A histidine sits in an exposed loop of peptidylprolyl isomerase from Taenia asiatica, offering a binder both a ring to lean on and nitrogens for hydrogen bonding. Here an antibody Fv is fitted to the surface around it. Every structure and outcome below is computed, and none has been measured.

Target sequence: MKRITRQGHSPFLPSSSDIATIHYVGWYHYGKNHGELFDSSRARNKPIRVSLCHAYPIKAFAVAIKTMKCGEICEIIVFPDYAYYDPHIRRYEIELISFSGILFQGNSSYIIK

Starting Fv: VH: QVQLVQSGAEVKKPGSSVKVSCKASGGTFSNLPISWVRQAPGQGLEWMGWIVPSDGDTNYAQKFQGRVIITADESSNTAYMELNSLKSEDTAVYYCAKEEYYRGPDGPRDYSSYLGIWGQGTMVTVSS VL: DIVLTQTPLSLPVSLGDQASISCRSSQSLEDSFGNNNLHWYLQKPGQSPKLLIYKVSNRYSGVPDRFSGSGSGTDFTLKISRVEAEDLGVYFCSQFDIGITTTFGAGTKLELK

A model of the two together, with the target as the first chain:
């Protein structure tokens, strides 16, 4: 489940071979911990890198990022199979800062935000 | 279990090109990269680049940028590495290697990726 | 670029000796989720490299328990508690920047005195 909260602006979407740089914030969703913050790259003031072909670090990030333009902010609801293999459902806010791929002669696949 | 089988040894003259093949058997390529790694006689391992076979995208080590072309033919389960403008310093065994990964119960906190499956190697000798 | 420095480059041993091989990285290998993708390979004469230890300390399938790995950040060690003849060959450390690059140390030759 994905909802865009800020529109992005890049001419291309990320591909499987790209590394994406993102910020994210994560909350537990439903249950006794509902609404509790459990992680934030913004709190650390350090974006993370996501490998799309490896679906690393979190599988749901790779799925969402492939649909995002640079500068987009989205919200996703993530079931356990797509994140940590525990029983928690999670809500994430994801900002796609940039992504990069392999430069082809005559056709660029590399985008700087 | 996937195995990687490479083309046979080659002898080349300086200035020429070589194209080494790497065929997967006992399975198919995954969405994970296939890497090429070379080893000059008596020397260490040198990563050259990788390809994602499903979409053909590549990443090359800076040293080889402009001289190496890595391709894949998904229908034949075969990857290729072409090295141009050969010099005597390019005399080496060329390996293809397939990535494997491990993802444990703690998800992203218990993840690794590594070159788990290696081809037998292809000796390329460059001499005048 | 990450540089891996192995010491020693040659390690003469007698069978039954303990052996210790060092790998030092020019920068920390720990990623945002605490993973250190530092691996050890063994290449026996005339063979392809084979994975021995992945992610610092985990033995690959079929690897005897006399092999152990340790370390974090920039300093990593491979130990062999009792060297056997089948352990002779060249040991490489390798870092794996997921979705980007792989680099190797120069190798340590384990050989009989």
């Amino acid at each position: 489940m994905k909802r865009i909260t800020r529109q992005g602006h890049s001419p291309f979407l990320p591909s499987s071979s790209d590394i994406a740089t993102i910020h994210y914030v994560g909350w537990y969703h439903y249950g006794k911990n509902h609404g509790e913050l459990f992680d934030s790259s913004r709190a650390r003031n350090k974006p993370i890198r996501v490998s799309l072909c490896h679906a690393y670090p979190i599988k749901a990030f790779a799925v969402a990022i492939k649909t995002m333009k640079c500068g987009e902010i989205c919200e996703i609801i993530v079931f356990p199979d797509y994140a940590y293999y525990d029983p928690h459902i999670r809500r994430y806010e994801i900002e796609l800062i940039s992504f990069s791929g392999i430069l082809f002669q005559g056709n660029s696949s590399y985008i700087i935000k | 279990q996937v195995q990687l089988v490479q083309s046979g040894a080659e002898v080349k003259k300086p200035g020429s090109s070589v194209k080494v093949s790497c065929k997967a058997s006992g399975g198919t390529f995954s969405n994970l990269p296939i890497s090429w790694v070379r080893q000059a006689p008596g020397q260490g391992l040198e990563w050259m680049g990788w390809i994602v076979p499903s979409d053909g995208d590549t990443n090359y080590a800076q040293k080889f940028q402009g001289r190496v072309i890595i391709t894949a033919d998904e229908s034949s389960n075969t990857a290729y590495m072409e090295l141009n403008s050969l010099k005597s310093e390019d005399t080496a065994v060329y390996y293809c290697a397939k990535e494997e990964y491990y993802r444990g119960p703690d998800g992203p906190r218990d993840y690794s990726s590594y070159l788990g499956i290696w081809g037998q190697g292809t000796m390329v000798t460059v001499s005048s | 670029d990450i540089v891996l420095t192995q010491t020693p480059l040659s390690l003469p041993v007698s069978l039954g000796d303990q052996a210790s091989i060092s790998c030092r990285s020019s920068q920390s290998l720990e990623d945002s989720f605490g993973n250190n993708n530092l691996h050890w390979y063994l290449q026996k004469p005339g063979q392809s490299p084979k994975l021995l230890i992945y992610k610092v300390s985990n033995r690959y399938s079929g690897v005897p328990d006399r092999f152990s790995g340790s370390g974090s950040g920039t300093d990593f060690t491979l130990k062999i508690s009792r060297v056997e003849a089948e352990d002779l060959g060249v040991y490489f450390c390798s870092q794996f920047d997921i979705g980007i690059t792989t680099t190797f140390g120069a190798g340590t030759k384990l050989e009989l005195k």

Numbering runs sequentially along each chain. Antibody residues are marked heavy-chain or light-chain, and all others, including that histidine, His54, belong to the target. The starting Fv is the first lead.

Round 1 changes heavy-chain aspartate 55 to serine, light-chain serine 32 to aspartate and light-chain glycine 99 to arginine. The old residues only graze the target: the aspartate at Ser16, the serine at Ile48, and the glycine at Ile19, Ser51 and His54. The variant is a poorer predicted binder and is set aside. It has no reliable placement on the target. Arginine may need more room than glycine leaves, but the substitutions cannot be judged separately.

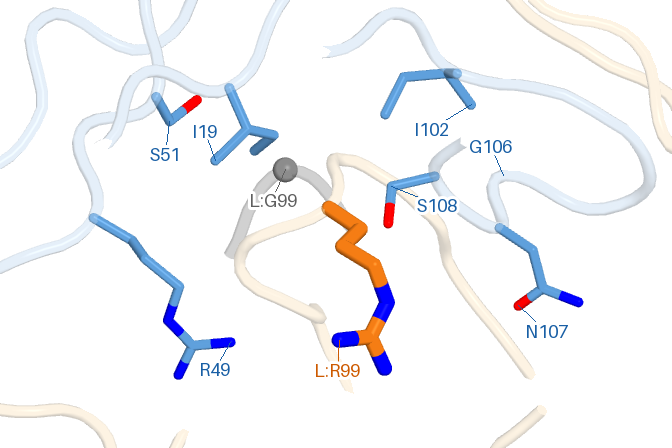
Light-chain glycine 99 to arginine near target Ile19, Arg49 and Ser51, with the old side chain gray, the new one orange and target residues blue. Throughout, dashed lines are the polar contacts of just the one model drawn; only those that persist from model to model count as bonds in the text.

Round 2 takes heavy-chain threonine 58 to lysine, heavy-chain arginine 103 to tryptophan and light-chain aspartate 97 to glutamine. The threonine has no lasting contact. The arginine hydrogen-bonds to the backbone of Ala55 and Pro57 and rests on Tyr85, while the aspartate forms a salt bridge with Arg49. This combination comes out behind in the prediction, with no trustworthy complex. Tryptophan may fit poorly, and glutamine lacks the charge for a salt bridge.

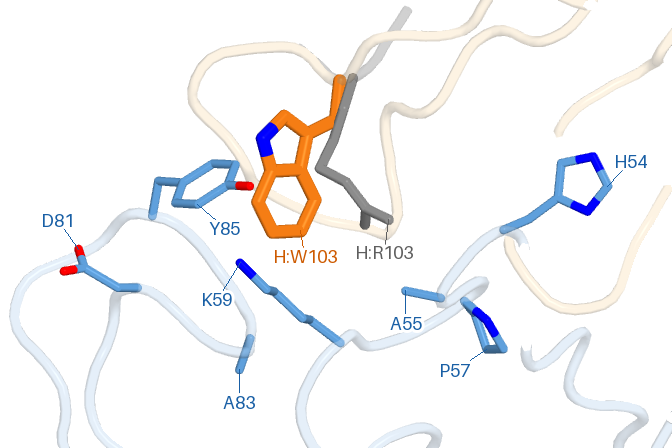
Heavy-chain arginine 103 to tryptophan, overlaid on the earlier pose beside target Ala55, Pro57 and Tyr85.

Round 3 changes the same heavy-chain arginine 103 to valine, and light-chain phenylalanine 96, which just reaches His54, to tryptophan. The pair is predicted to be advantageous and becomes the current lead.

The valine keeps only the Tyr85 contact, but the tryptophan hydrogen-bonds to His54 and lies against it and Tyr56. The Fv also shifts. Heavy-chain Trp50, Tyr101 and Tyr111 gain contact with Cys53, Ala55 and Pro57, respectively. Light-chain Asn35 loses its bond to Tyr56, light-chain Ile98 leaves His54, and the Arg49 salt bridge breaks, so that bridge appears dispensable. Tryptophan's larger ring and NH donor plausibly suit the histidine, though the valine may share the credit.

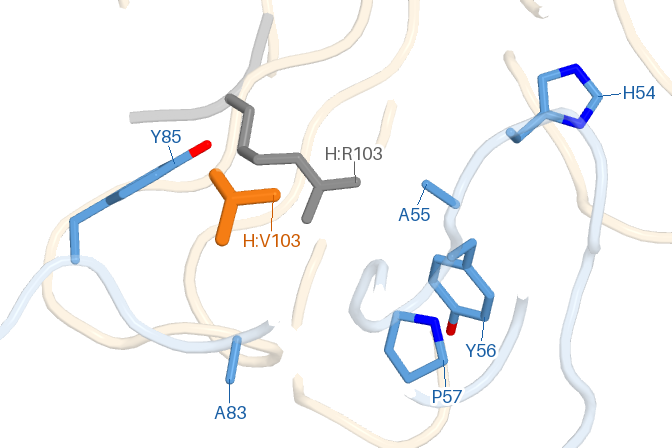
Heavy-chain arginine 103 to valine, with target Ala55, Pro57 and Tyr85.

In round 4, the heavy chain has aspartate 57 changed to leucine, aspartate 106 to isoleucine and glycine 107 to asparagine. The first hydrogen-bonds to Ser15, Ser17 and the backbone of Ser16 and Ser17, and the other two brush Tyr84. The variant falls far behind the current lead in the prediction, and its position is uncertain. A leucine side chain cannot hydrogen-bond, so it probably suits the serine loop badly.

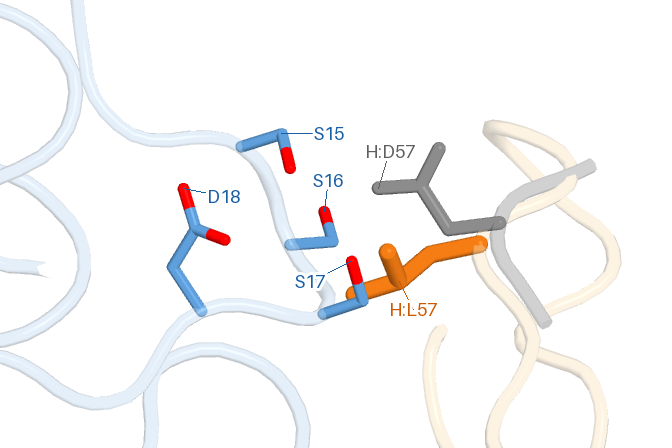
Heavy-chain aspartate 57 to leucine, overlaid on the earlier pose beside target Ser15, Ser16 and Ser17.

Round 5 combines heavy-chain glycine 107 to proline, heavy-chain tyrosine 111 to glutamate and light-chain phenylalanine 33 to isoleucine. The glycine skims Tyr84. The tyrosine bonds to the His54 backbone and covers Tyr56 and Pro57, which the phenylalanine touches along with Ile48. Together the substitutions are predicted to be very damaging. No dependable complex emerges, perhaps because Tyr56 and Pro57 lose the aromatic rings that flank them.

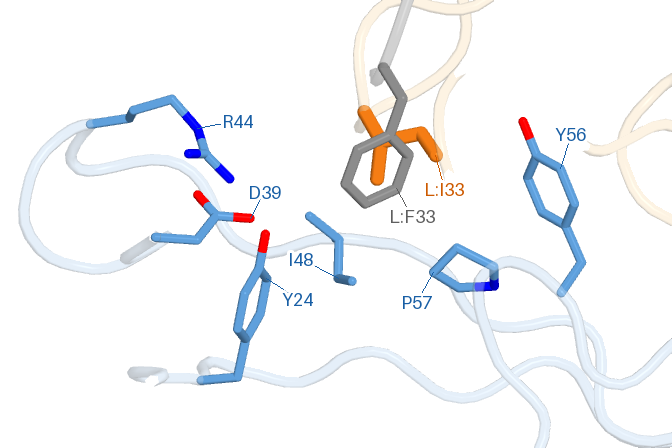
Light-chain phenylalanine 33 to isoleucine, with target Ile48, Tyr56 and Pro57.

Round 6 changes heavy-chain tyrosine 111 to phenylalanine, light-chain asparagine 35 to lysine and light-chain tryptophan 96 to leucine. The asparagine now has no steady partner, whereas the tyrosine and tryptophan both hydrogen-bond to His54 and press on Tyr56. The result is a much poorer predicted binder that cannot be placed with confidence. Neither phenylalanine nor leucine has a side-chain donor, which could leave His54 short of partners.

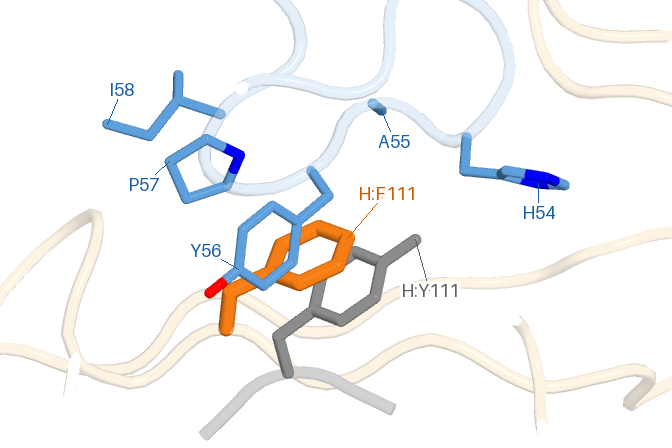
Heavy-chain tyrosine 111 to phenylalanine, with target His54, Tyr56 and Pro57.

Round 7 repeats heavy-chain tyrosine 111 to phenylalanine, now with heavy-chain serine 113 to proline. The serine lies at the edge of His54. The prediction puts this pair well behind and leaves its pose unresolved. The missing tyrosine hydroxyl is a suspect shared with round 6, although proline could also distort the CDR-H3 loop.

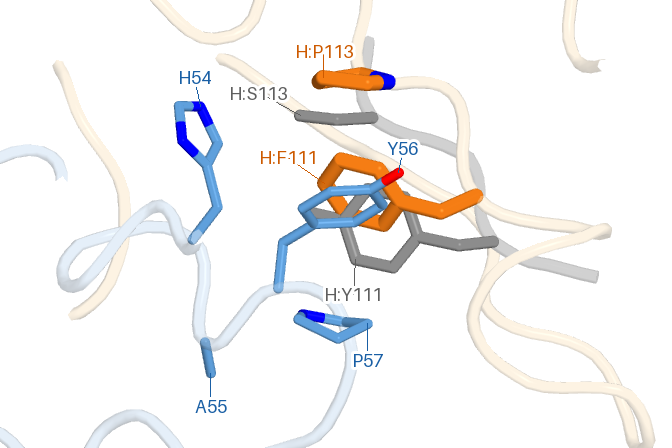
Heavy-chain tyrosine 111 to phenylalanine and serine 113 to proline, near target His54, Ala55 and Tyr56.

Round 8 brings heavy-chain leucine 32 to tryptophan, heavy-chain glycine 104 to valine and light-chain phenylalanine 33 to methionine. The leucine grazes Cys53 and His54, the glycine grazes Tyr85, and the phenylalanine sits against Ile48, Tyr56 and Pro57. The set is predicted to be severely damaging, and no convincing complex forms. Methionine is hydrophobic but lacks a flat ring, and added bulk at the other positions may cause crowding.

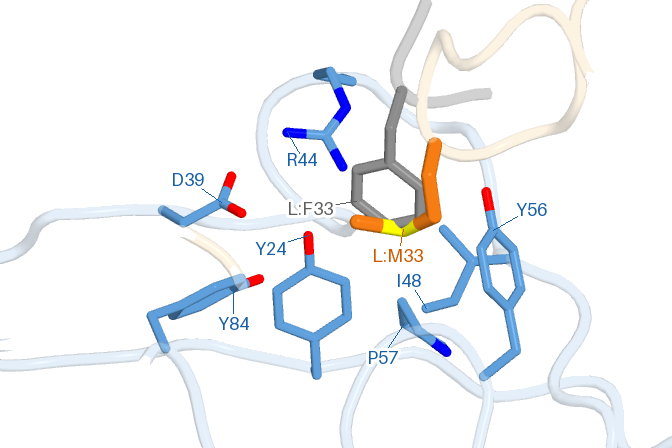
Light-chain phenylalanine 33 to methionine, with target Ile48, Tyr56 and Pro57.

Round 9 changes heavy-chain proline 108 to isoleucine and heavy-chain tyrosine 111 to proline. The original proline nestles against Pro57, Ile58 and Tyr84, next to the tyrosine's contacts with His54, Tyr56 and Pro57. This variant comes out far behind in the prediction, without a settled pose. Moving a proline probably reshapes CDR-H3, and the tyrosine's ring and hydroxyl are gone as well.

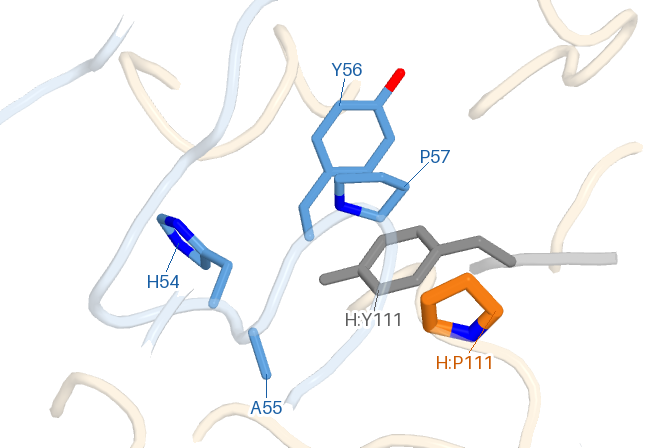
Heavy-chain tyrosine 111 to proline, overlaid on the earlier pose beside target His54, Tyr56 and Pro57.

In round 10, heavy-chain glutamate 99 goes to leucine and heavy-chain tyrosine 111 to tryptophan. Both old residues hydrogen-bond to His54, the tyrosine to its backbone. The variant is a far poorer predicted binder, with no reliable placement. Leucine cannot replace the glutamate's bond, and tryptophan likely holds its donor in a different place from tyrosine's.

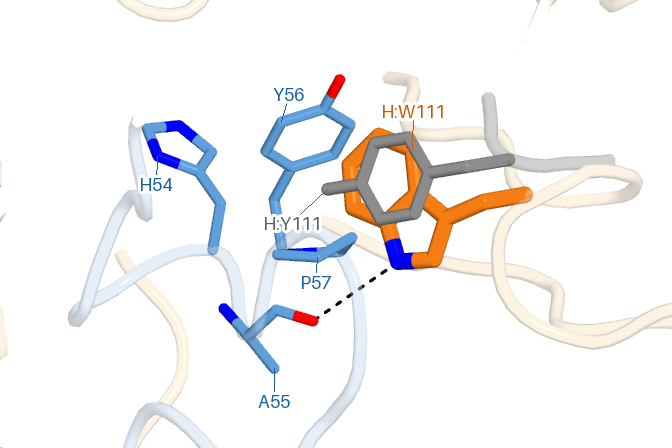
Heavy-chain tyrosine 111 to tryptophan, with target His54, Tyr56 and Pro57.

Round 11 changes heavy-chain valine 103 to proline, heavy-chain glycine 107 to isoleucine and light-chain asparagine 36 to aspartate. The valine rests on Tyr85, the glycine brushes Tyr84, and the asparagine makes no regular contact. The predicted damage is large and the pose indeterminate. Such modest contacts explain little, but every variant replacing this glycine has fared badly, suggesting that the loop may need its flexibility.

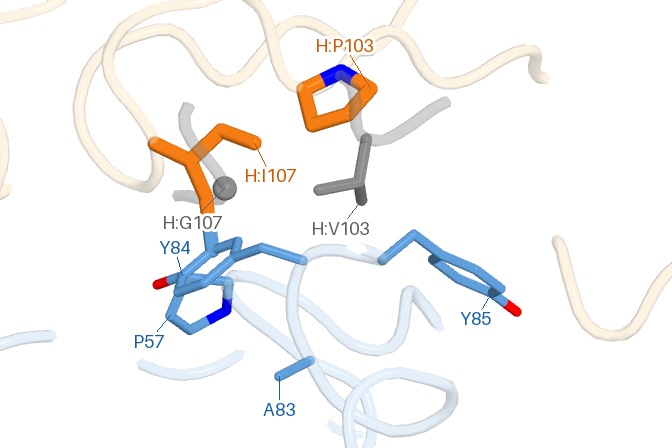
Heavy-chain valine 103 to proline and glycine 107 to isoleucine, near target Pro57, Tyr84 and Tyr85.

Round 12 alters the heavy chain: leucine 32 to arginine, tyrosine 101 to phenylalanine and valine 103 to histidine. The leucine grazes Cys53 and His54, the tyrosine touches Ala55, and the valine touches Tyr85. The variant comes out ahead in the prediction and replaces the current lead.

The arginine finds no steady partner, but the phenylalanine spreads across Cys53, His54 and Ala55. The new histidine hydrogen-bonds to the Ala55 backbone and lies against Ile58, Lys59 and Tyr85. Shedding a hydroxyl may let the phenyl ring settle closer, while a compact polar ring seems to recover a bond that valine could not make. Neither substitution is tested alone.

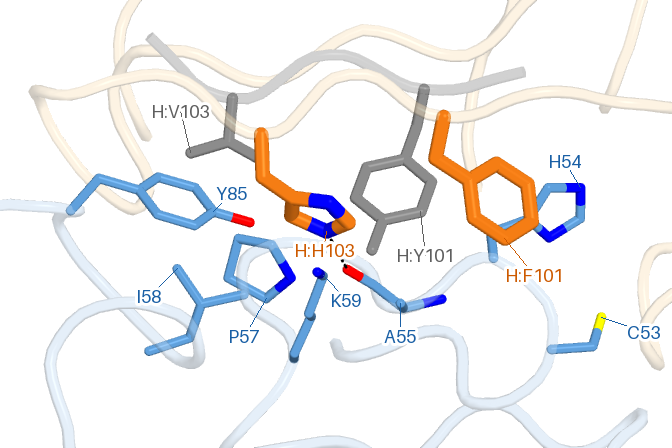
Heavy-chain valine 103 to histidine and tyrosine 101 to phenylalanine, with target Cys53, His54, Ala55, Ile58, Lys59 and Tyr85.

Round 13 takes heavy-chain aspartate 106 to glutamate, heavy-chain serine 112 to alanine and light-chain serine 32 to threonine. The aspartate skims Tyr84, the heavy-chain serine has no lasting contact, and the light-chain serine skims Tyr56. This is a better predicted binder, and it becomes the current lead. The glutamate still skims Tyr84, the alanine stays clear, and the threonine brushes Ile48. Elsewhere, heavy-chain Gln65 in the framework meets Phe104, and heavy-chain Pro33 leaves His54. These small differences do not clearly explain the gain.

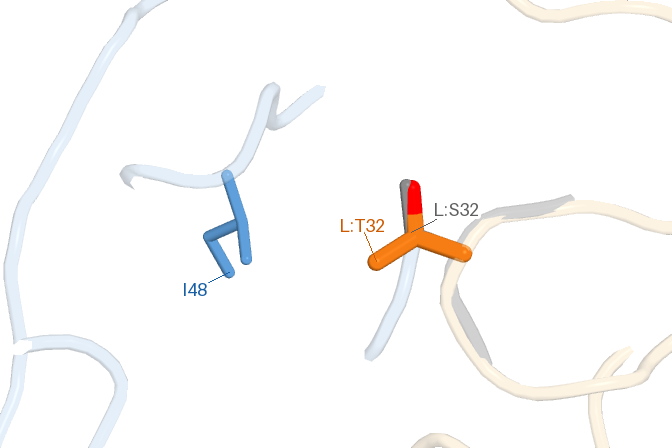
Light-chain serine 32 to threonine beside target Ile48.

Round 14 changes heavy-chain phenylalanine 101 to tyrosine, heavy-chain proline 108 to glycine and light-chain phenylalanine 33 to isoleucine. The first covers Cys53, His54 and Ala55, the second Pro57, Ile58 and Tyr84, and the third Ile48, Tyr56 and Pro57. The combination is predicted to be highly damaging and yields no credible pose. Earlier leads carried the tyrosine, so the rings removed from around Pro57 are the likelier cause.

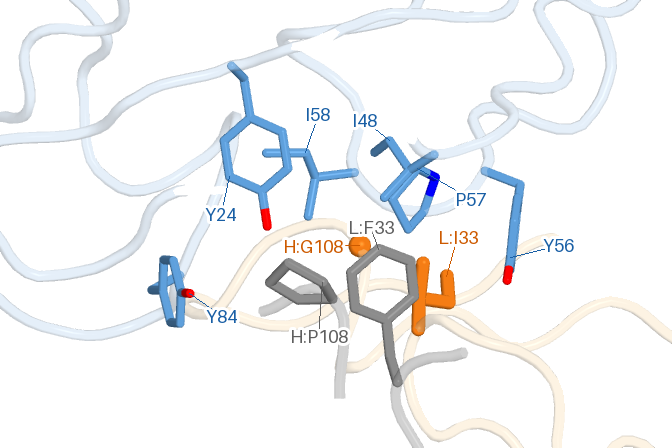
Light-chain phenylalanine 33 to isoleucine and heavy-chain proline 108 to glycine, overlaid on the earlier pose beside target Ile48, Tyr56, Pro57 and Tyr84.

Round 15 pairs heavy-chain proline 105 to isoleucine with heavy-chain arginine 109 to asparagine. Both old residues lightly touch Tyr84, and the proline also reaches Tyr85. The pair lands far behind in the prediction. The isoleucine grazes only Tyr85, and the asparagine has no steady contact. The unchanged heavy-chain Pro108 slips off Pro57 and Ile58, and heavy-chain Gln65 loses Phe104. Residues that scarcely meet the target may thus hold their neighbors in place.

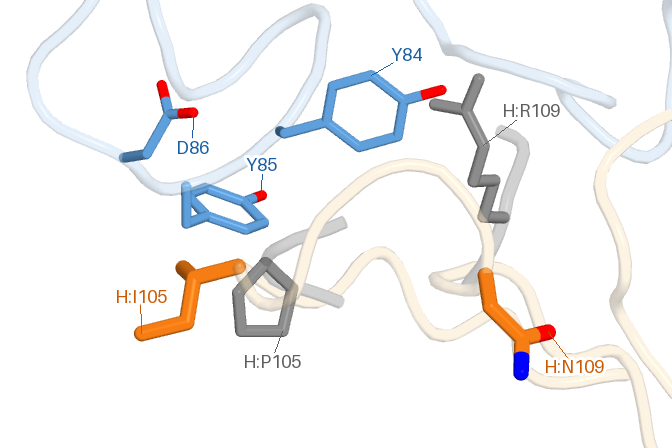
Heavy-chain proline 105 to isoleucine and arginine 109 to asparagine, near target Tyr84 and Tyr85.

Round 16 changes heavy-chain proline 105 to glycine and light-chain aspartate 31 to glutamate. The proline brushes Tyr84 and Tyr85, and the aspartate lies against Tyr56 and hydrogen-bonds to it. The variant is a much poorer predicted binder, and its placement is unreliable. Glycine may loosen the loop, while glutamate's extra length may misplace the carboxylate.

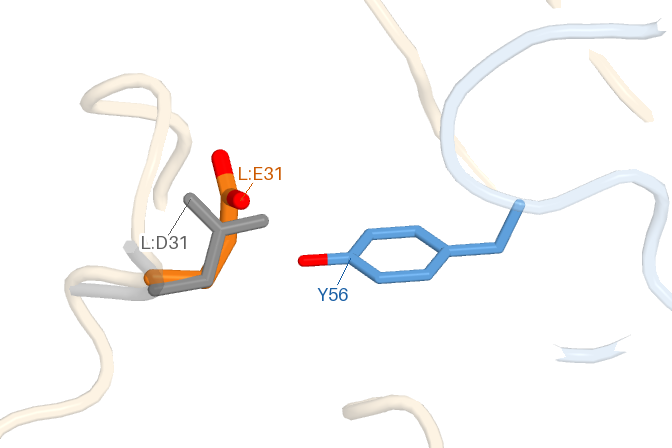
Light-chain aspartate 31 to glutamate, overlaid on the earlier pose beside target Tyr56.

The best design is therefore the lead from round 13, a far better predicted binder than the start, with a confidently modelled interface. It carries heavy-chain Arg32, Phe101, His103, Glu106 and Ala112, and light-chain Thr32 and Trp96.

Final Fv: VH: QVQLVQSGAEVKKPGSSVKVSCKASGGTFSNRPISWVRQAPGQGLEWMGWIVPSDGDTNYAQKFQGRVIITADESSNTAYMELNSLKSEDTAVYYCAKEEFYHGPEGPRDYASYLGIWGQGTMVTVSS VL: DIVLTQTPLSLPVSLGDQASISCRSSQSLEDTFGNNNLHWYLQKPGQSPKLLIYKVSNRYSGVPDRFSGSGSGTDFTLKISRVEAEDLGVYFCSQWDIGITTTFGAGTKLELK

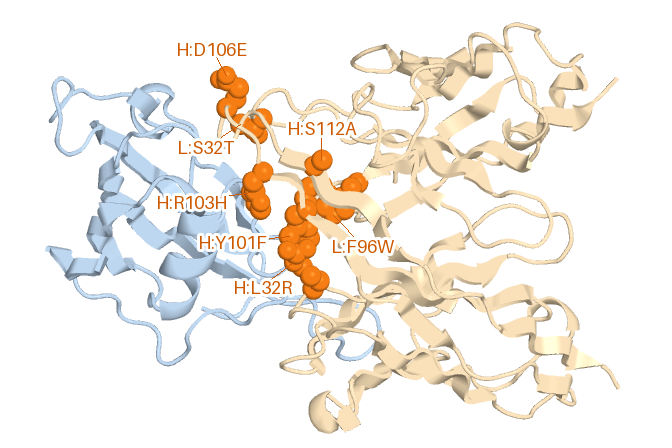
The whole final complex, with the target pale blue, the Fv pale orange and side chains that differ from the start as orange spheres.

The predictions favor a binder that surrounds the target stretch from Cys53 to Pro57 with rings and well-placed hydrogen bonds. At His54, they favor an acidic side chain at heavy-chain 99 and aromatic donors at heavy-chain 111 (tyrosine) and light-chain 96 (tryptophan). Heavy-chain Trp50 and Phe101 add cover over Cys53 and His54, and a compact polar ring, heavy-chain His103, reaches the Ala55 backbone. Tyr56 and Pro57 appear to suit a flat hydrophobic ring, light-chain Phe33, supported by light-chain Asp31 on Tyr56 and heavy-chain Pro108 on Pro57. At the edges, heavy-chain Asp55 and Asp57 supply acceptors for Ser15 to Ser17, and light-chain Ile98 lies along Ile19 and Arg49 to Ser51.

The predictions disfavor removing polar partners from His54 or the serine loop, replacing heavy-chain Tyr111 or light-chain Phe33 even with similar residues, and adding or removing prolines and glycines in CDR-H3. Because the substitutions always came in groups, each of these preferences remains an inference.